# Nanobody variants against a BolA family transcriptional regulator

Target sequence: MRKRPLDAETIRKLIESGLPEARVDVQGEDGVHFEATVVSPAFVGKAPLARHRMVYATLGELMGGAIHALQLKTLTPDEA

Starting nanobody, numbered sequentially along the chain: QVQLQESGGGLVQPGGSLRLSCAASGFTISSYDLSWVRQAPEKGLEWVSTIMSFGTSKYYKDSVKGRFTVSRDNAKNTLYLQMNSLKPEDAAQYYCARLDPNNYADDELAIDLRGQGTQVTVSS

Predicted complex (target, then binder):
């Protein structure tokens, strides 16, 4: 049976798959409002907009569909 | 053919308002992150605002927060910038821009399509 993946664990795995060096924490008990903290060396030298676009790209079509709202905190390892 | 066409610029007094429009043809704006950028004489392009392809996520340059609002109407395939409380430093040629969905490595916005621009002039 295929699971409908709107829990925090699924989101975390997708972000980690797309940003393999990232440390990712995702909260979202209601399955539609999520908060993610993403720490990655890939964010070094990038403005917050670019960092957010990198995270959103890992989620593809889920953004704007199944993911109703996602708040992001994007940090380099030094900023964490 | 893919195209962005800006309009709505003009001359206003300090404190005035303008609403810029950006009509897209040849592609669907709902599939792209879209930005407003501006260029004053003898200066480089300056980022102003971005609206993401999904949801309501919007980003603004600090100096325009609270004064400018980016929005879009997907049914009309049009991007907007509402500019309130305009200041002389806002005077510039304003462009709408489509961002490359596959380019995140650059500190510059990864623009793959830009319009011809519309002039905003703020006079005392």
């Amino acid at each position: 049976m295929r699971k409908r993946p709107l829990d925090a664990e699924t989101i975390r795995k997708l972000i980690e798959s797309g940003l393999p060096e990232a440390r990712v924490d995702v909260q979202g008990e209601d399955g539609v409002h999520f908060e993610a903290t993403v720490v990655s060396p890939a964010f070094v030298g990038k403005a917050p907009l670019a960092r957010h676009r990198m995270v959103y790209a890992t989620l593809g079509e889920l953004m704007g569909g199944a993911i109703h709202a996602l708040q992001l905190k994007t940090l380099t390892p030094d900023e964490a | 053919q893919v195209q962005l066409q800006e309009s709505g610029g003009g001359l206003v007094q300090p404190g005035g308002s303008l609403r810029l429009s950006c009509a897209a043809s040849g592609f669907t704006i709902s599939s792209y992150d879209l930005s407003w950028v501006r260029q004053a004489p003898e200066k480089g392009l300056e980022w102003v605002s971005t609206i993401m392809s999904f949801g309501t996520s919007k980003y603004y340059k600090d100096s325009v927060k609270g004064r400018f609002t980016v929005s879009r109407d997907n049914a009309k395939n049009t991007l907007y910038l509402q500019m309130n409380s305009l200041k002389p430093e806002d005077a510039a040629q304003y462009y709408c821009a489509r961002l490359d969905p596959n380019n995140y490595a650059d500190d510059e916005l990864a623009i793959d399509l830009r319009g011809q621009g519309t002039q905003v002039t703020v006079s005392s």

Every structure and every effect on binding described here comes from computation, not from experiment.

## I29F+G55Q+S57K

Problem: Is the I29F+G55Q+S57K variant predicted to lose or gain affinity relative to its parent, the starting nanobody?

Solution: It gains predicted affinity. In the binder's CDR2, Gly55 has no lasting contact, whereas Gln55 hydrogen-bonds to the backbone of target His68 and rests against Ala69. Binder Phe54 also picks up target Ile67. Position 29 stays off the interface, and Lys57, like the serine before it, only grazes target Tyr56. No swap can be credited alone, and all three carry forward in the new parent.

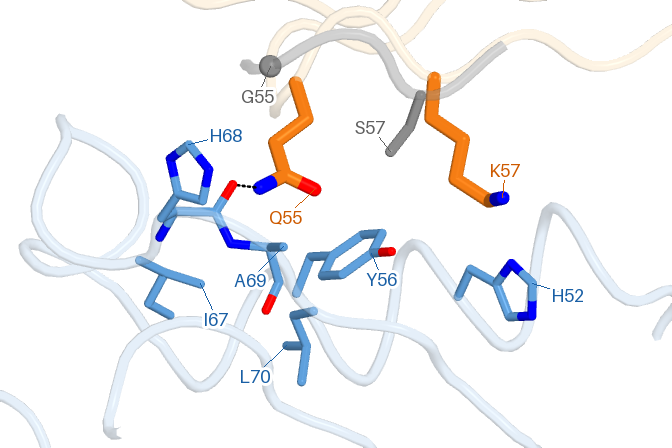
G55Q+S57K near target Tyr56, His68 and Ala69, with old side chains gray, new ones orange and target residues blue. Throughout, dashed lines are the polar contacts of just the one model drawn; only those that persist from model to model count as bonds in the text.

## Q55N+Y104Q+A105Y

Problem: In terms of predicted binding, is Q55N+Y104Q+A105Y an improvement or a regression over the parent?

Solution: A large regression, with no reliable placement on the target. In the parent, CDR3's Tyr104 lies against target Arg53, Met54 and Ala57, while binder Ala105 skims target Lys46 and Ala50. The variant removes that aromatic ring, adds bulk beside it and shortens binder Gln55. Any of these could be responsible.

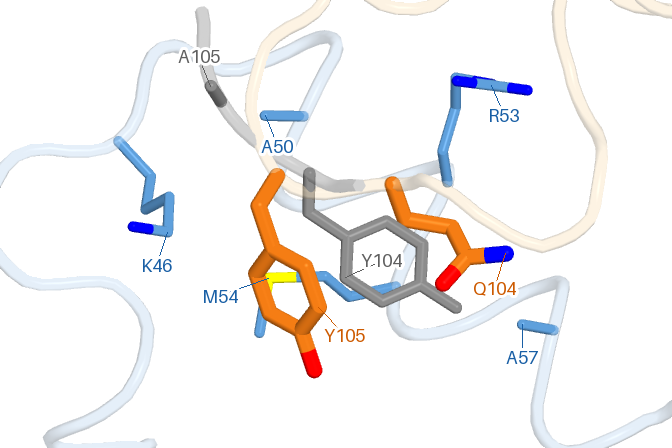
Y104Q+A105Y beside target Lys46, Ala50, Arg53, Met54 and Ala57.

## F54I+Q55G+L99D

Problem: Does the F54I+Q55G+L99D variant hold on to the target more tightly?

Solution: Seemingly not; its predicted grip loosens sharply, and its position becomes uncertain. The parent's Phe54 sits among target Tyr56, Met63 and Ile67, and its Leu99 leans on target Arg53. Shrinking the first and charging the second plausibly costs nonpolar contact, though neither effect can be separated from the removal of binder Gln55.

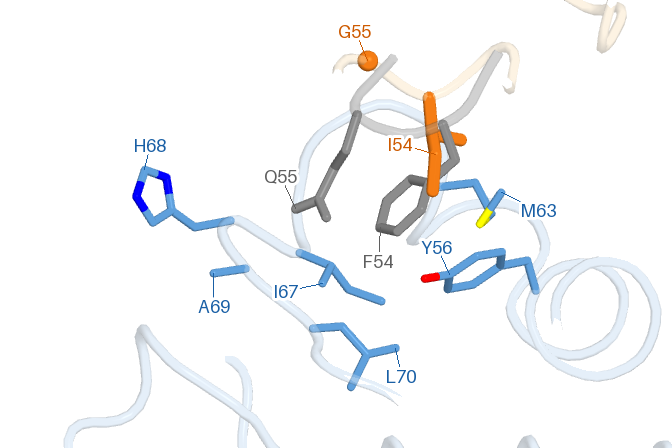
F54I+Q55G laid onto the parent's pose, near target Tyr56, Met63, Ile67, His68 and Ala69.

## D107H

Problem: What happens to binding if we go with D107H?

Solution: It is predicted to improve. Asp107 in the binder's CDR3 has no stable contact, while His107 brushes target Ala47 and Leu49. Such light contact explains little, although a largely neutral ring may suit these nonpolar neighbours better than a carboxylate does. This variant becomes the parent.

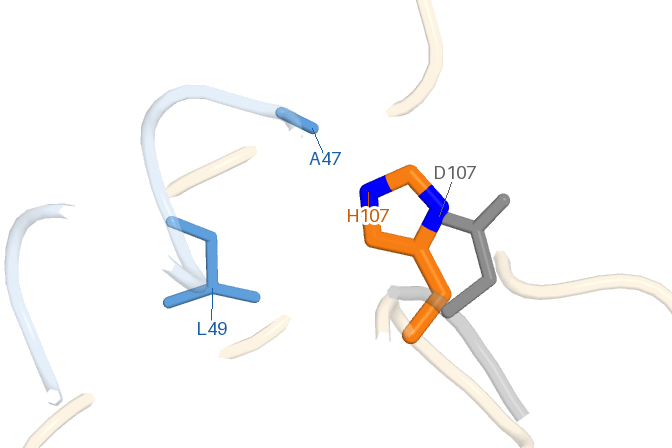
D107H next to target Ala47 and Leu49.

## Y104V

Problem: Would you expect the Y104V variant to lose or gain affinity relative to the parent?

Solution: It loses predicted affinity. Binder Val104 still meets target Arg53 and Met54, but it lacks the tyrosine's contact with Ala57 and its backbone hydrogen bond to Lys46. A short, branched side chain probably cannot span this stretch of helix as a ring does. Binder Phe54 gains target Ala69 without making up the difference, so the parent stays.

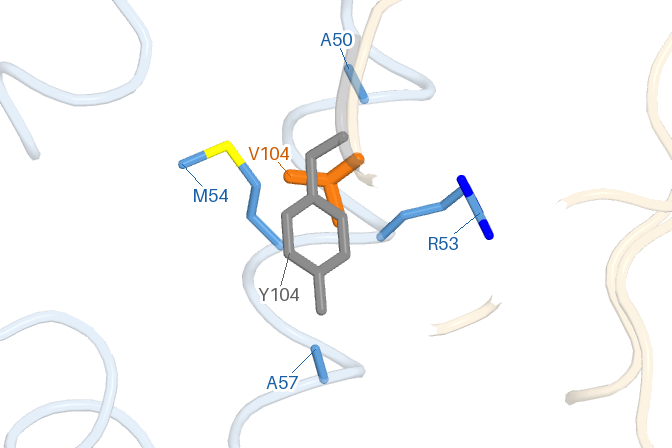
Y104V against target Ala50, Arg53, Met54 and Ala57.

## A110F

Problem: For modelled binding, is A110F an improvement or a regression over the parent?

Solution: A large regression. Binder Ala110 just reaches target Arg53, and Phe110 finds no steady partner. Elsewhere, binder Tyr104 loses its backbone hydrogen bond to target Lys46, and binder Asp106 no longer nestles against target Ala47. The bulky ring may be displacing CDR3. New contacts from binder Phe54 to target Ala69 and from binder Lys57 to target Gln71 do not compensate.

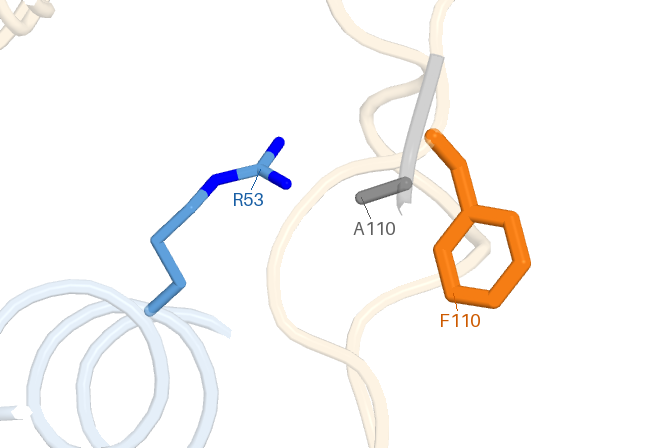
A110F with target Arg53.

## F54I+A105M

Problem: Does the F54I+A105M variant grip the target more tightly than the parent?

Solution: Seemingly not; its modelled hold is much looser. The parent's Phe54 touches target Tyr56, Met63, Ile67 and Leu70, but Ile54 merely grazes Tyr56. Binder Met105 only skims target Ala50, and its neighbour Asp106 loses its hold on target Lys46 and Ala47. Both CDR2 and CDR3 give up contacts, so either swap may contribute.

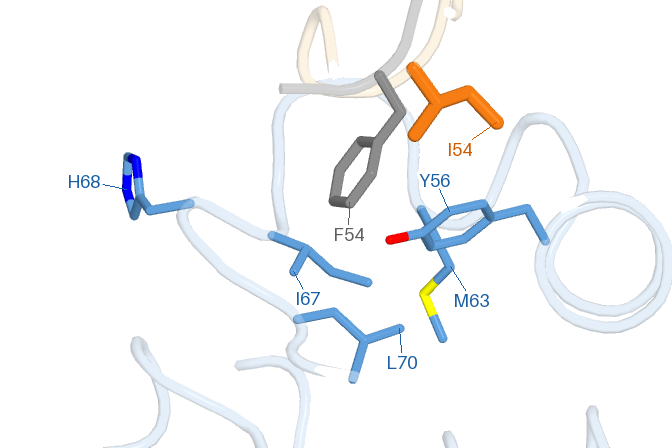
F54I near target Tyr56, Met63, Ile67 and Leu70.

## M52D+F54L+L99Y

Problem: What happens to binding with M52D+F54L+L99Y?

Solution: Predicted binding gets far weaker, and no dependable complex emerges. The parent's Met52 lies across target Leu49, Arg53 and Tyr56, where a short, charged aspartate would probably be costly to bury. The binder also loses its ring at position 54 and gains one at 99, leaving the cause unresolved.

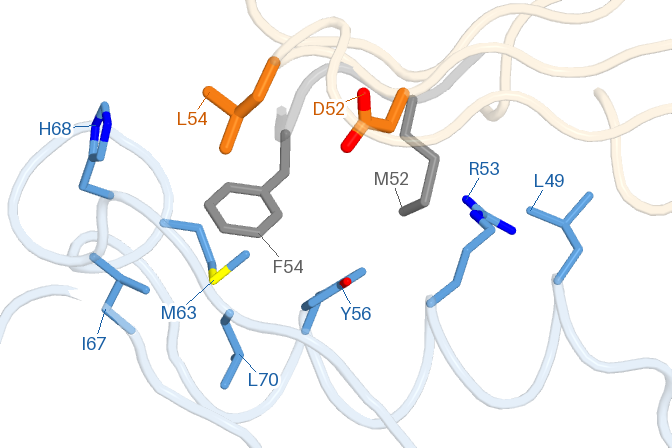
M52D+F54L overlaid on the parent's pose, with target Leu49, Arg53, Tyr56 and Met63.

## L99E+D100I+Y104F

Problem: Can you tell whether L99E+D100I+Y104F loses or gains affinity relative to the parent?

Solution: It loses a great deal of predicted affinity and cannot be placed with confidence. In the parent, Leu99 presses against target Arg53, and binder Asp100 makes a backbone hydrogen bond to the same arginine. Reversing the order of nonpolar and acidic side chains may upset that arrangement. Y104F removes only a hydroxyl, but its effect is not isolated here.

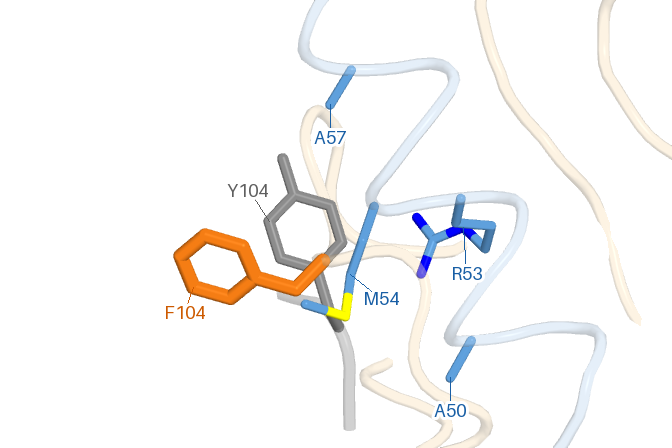
Y104F laid onto the parent's pose, beside target Arg53, Met54 and Ala57.

## D106R

Problem: In terms of computed binding, is D106R an improvement or a regression?

Solution: A large regression. Binder Asp106 fits against target Lys46 and Ala47 and hydrogen-bonds to the Ala47 backbone. Arg106 makes only glancing contact with target Gly45 and Ala47. It is probably too long for this spot, and its positive charge may be unwelcome near Lys46. An added contact between binder Phe54 and target Ala69 does not offset the loss.

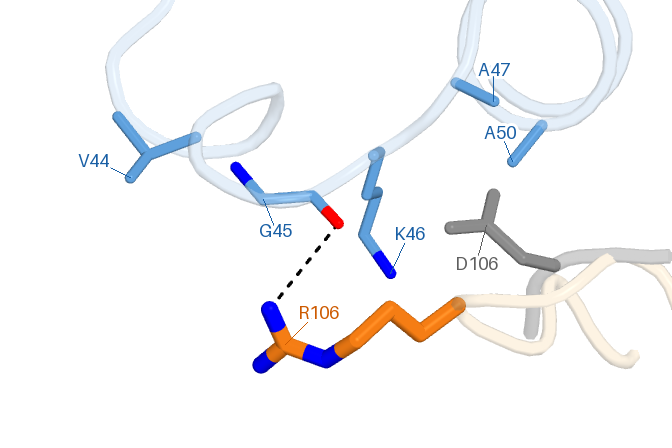
D106R beside target Gly45, Lys46 and Ala47.

## F54I+L99D

Problem: Does the F54I+L99D variant hold the target more firmly?

Solution: Seemingly not; its predicted grip is far weaker, with no trustworthy binding geometry. Binder Gln55 is retained this time, so these two swaps suffice for a large loss. Aspartate might look like a natural partner for target Arg53, but any attraction fails to outweigh giving up binder Phe54 and Leu99 together.

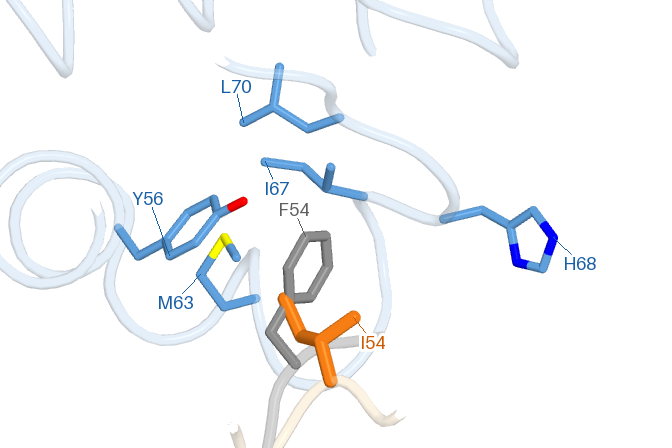
F54I superimposed on the parent's pose, near target Tyr56, Met63, Ile67 and Leu70.

## D100W+P101H+N103W

Problem: What happens to binding if we choose D100W+P101H+N103W?

Solution: It is predicted to get much weaker, and the binder's placement is unresolved. The parent's Asp100 and Asn103 make backbone hydrogen bonds to target Arg53, which binder Pro101 lightly touches. Such bonds depend on loop shape, and adding bulky rings while removing a proline may well change it.

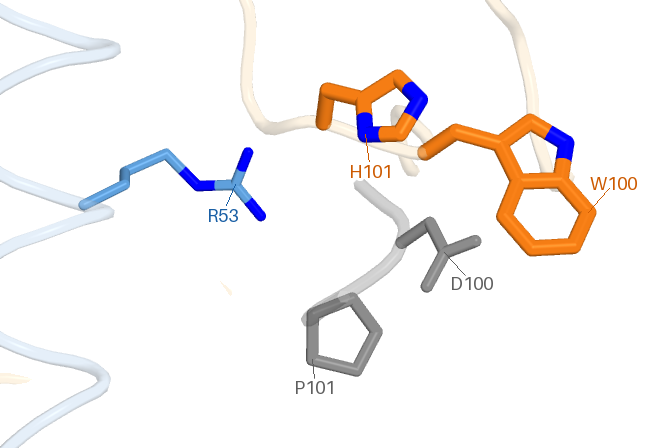
D100W+P101H laid onto the parent's pose, with target Arg53.

## F54V+L99D

Problem: Relative to the parent, is F54V+L99D expected to lose or gain affinity?

Solution: It loses predicted affinity by a wide margin, and no convincing bound arrangement appears. Valine is smaller still than isoleucine and presumably cannot cover the target patch around Tyr56 and Met63. Because L99D comes along again, the share owed to each swap is unknown.

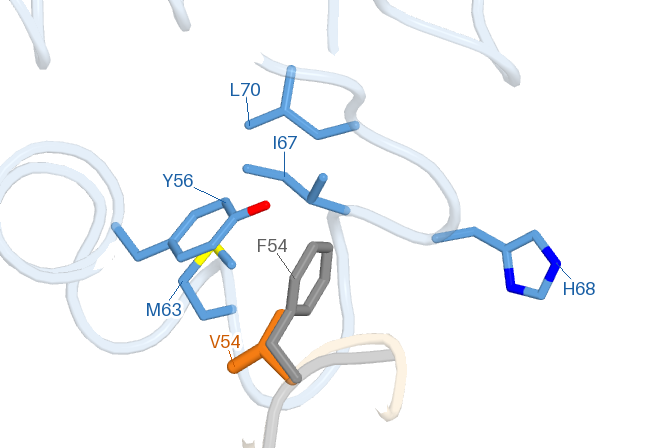
F54V overlaid on the parent's pose, near target Tyr56, Met63, Ile67 and Leu70.

## Q55G+Y104F

Problem: In terms of predicted binding, is Q55G+Y104F an improvement or a regression over the parent?

Solution: An improvement. Binder Phe104 keeps the tyrosine's contacts with target Arg53, Met54 and Ala57, along with the backbone hydrogen bond to Lys46, suggesting that the hydroxyl is dispensable. Binder Gly55 gives up target His68 and Ala69, and binder Phe54 lets go of target Ile67 and Leu70. The contacts therefore do not explain the gain, and neither swap can claim it alone. Both carry forward in the new parent.

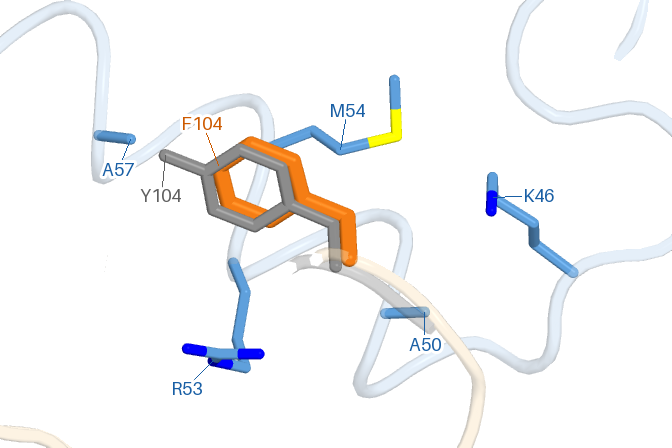
Y104F against target Lys46, Arg53, Met54 and Ala57.

## K57Y+Y59W

Problem: Does the K57Y+Y59W variant hold on to the target more tightly?

Solution: Seemingly not; its predicted grip loosens. In the current parent, Lys57 lies along target Tyr56 and hydrogen-bonds to Gln71. Binder Tyr57 keeps target Tyr56 but trades Gln71 for contact with Leu70 and a bond to its backbone. Binder Trp59 still covers target Leu49 and His52, yet lacks the tyrosine's hydrogen bond to His52. The original polar contacts may be worth more than extra aromatic surface. The parent stays.

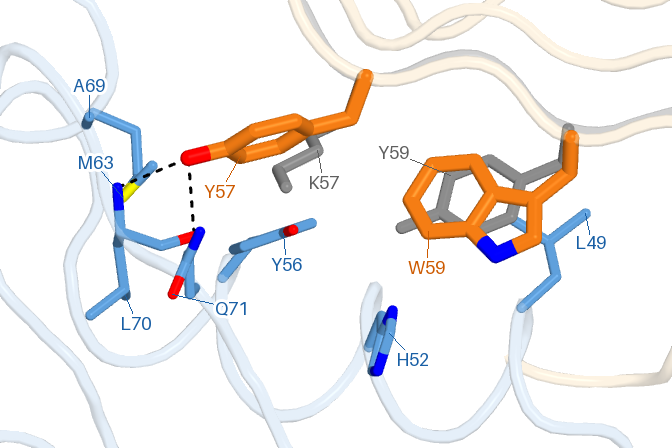
K57Y+Y59W near target Leu49, His52, Tyr56, Leu70 and Gln71.

## Y59W+D100E

Problem: What happens to binding if we go with Y59W+D100E?

Solution: Modelled binding gets far weaker. Binder Trp59 adds contact with target Pro48 but again lacks the hydrogen bond to His52. Binder Glu100 preserves the backbone bond to target Arg53. The missing His52 bond is a plausible factor in both Trp59 variants, though the contacts do not account for the size of this drop.

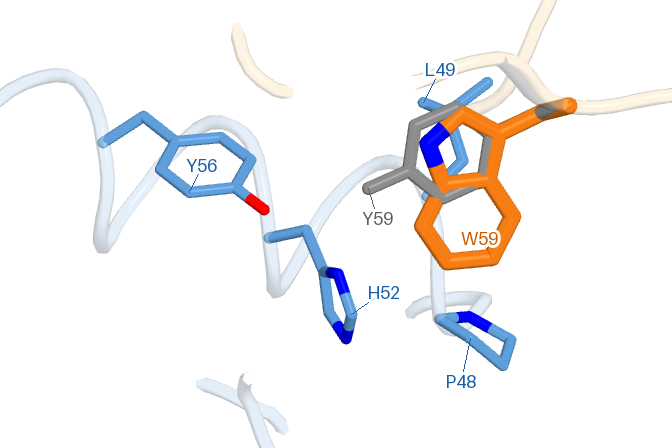
Y59W beside target Pro48, Leu49, His52 and Tyr56.

## The overall best design

The Q55G+Y104F variant ranks highest, with a confidently modelled interface and far better predicted binding than the starting nanobody. It differs from the start by I29F+S57K+Y104F+D107H, since position 55 has returned to glycine.

Final sequence: QVQLQESGGGLVQPGGSLRLSCAASGFTFSSYDLSWVRQAPEKGLEWVSTIMSFGTKKYYKDSVKGRFTVSRDNAKNTLYLQMNSLKPEDAAQYYCARLDPNNFADHELAIDLRGQGTQVTVSS

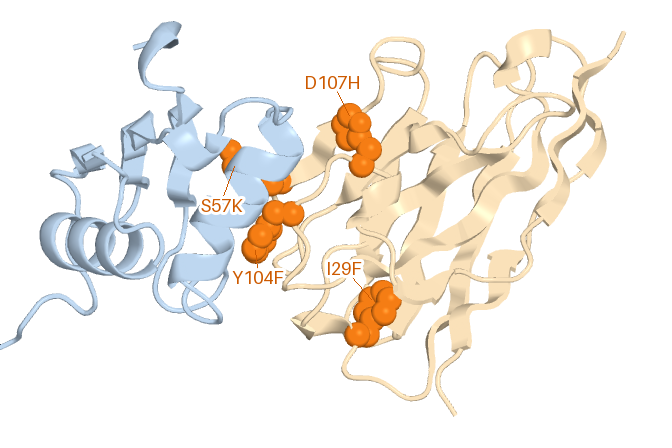
The whole final complex, with the target pale blue, the binder pale orange and side chains that differ from the start as orange spheres.

## What this target wants from a binder

The predictions favor a binder that surrounds target Arg53. Binder Asp33 forms a salt bridge with it, Met52, Leu99 and Phe104 supply nonpolar surface, and Asp100 and Asn103 add backbone hydrogen bonds. Nearby, binder Trp47 and Thr50 cover target Leu49, although they, like Asp33, are never varied.

In CDR2, the favored side chains are phenylalanine at 54 for target Tyr56 and Met63, lysine at 57 for target Gln71, and tyrosine at 59 for target His52. These preferences are inferred from combined swaps. In CDR3, single swaps give firmer support for an aromatic ring at 104, aspartate at 106 against target Lys46 and Ala47, histidine over aspartate at 107, and a small residue at 110.

The predictions disfavor valine at binder position 104, arginine at 106 and phenylalanine at 110. With less certainty about individual causes, they also argue against acids at 52 or 99, aliphatic replacements at 54, tryptophan at 59, and bulky rings at 100, 101 and 103.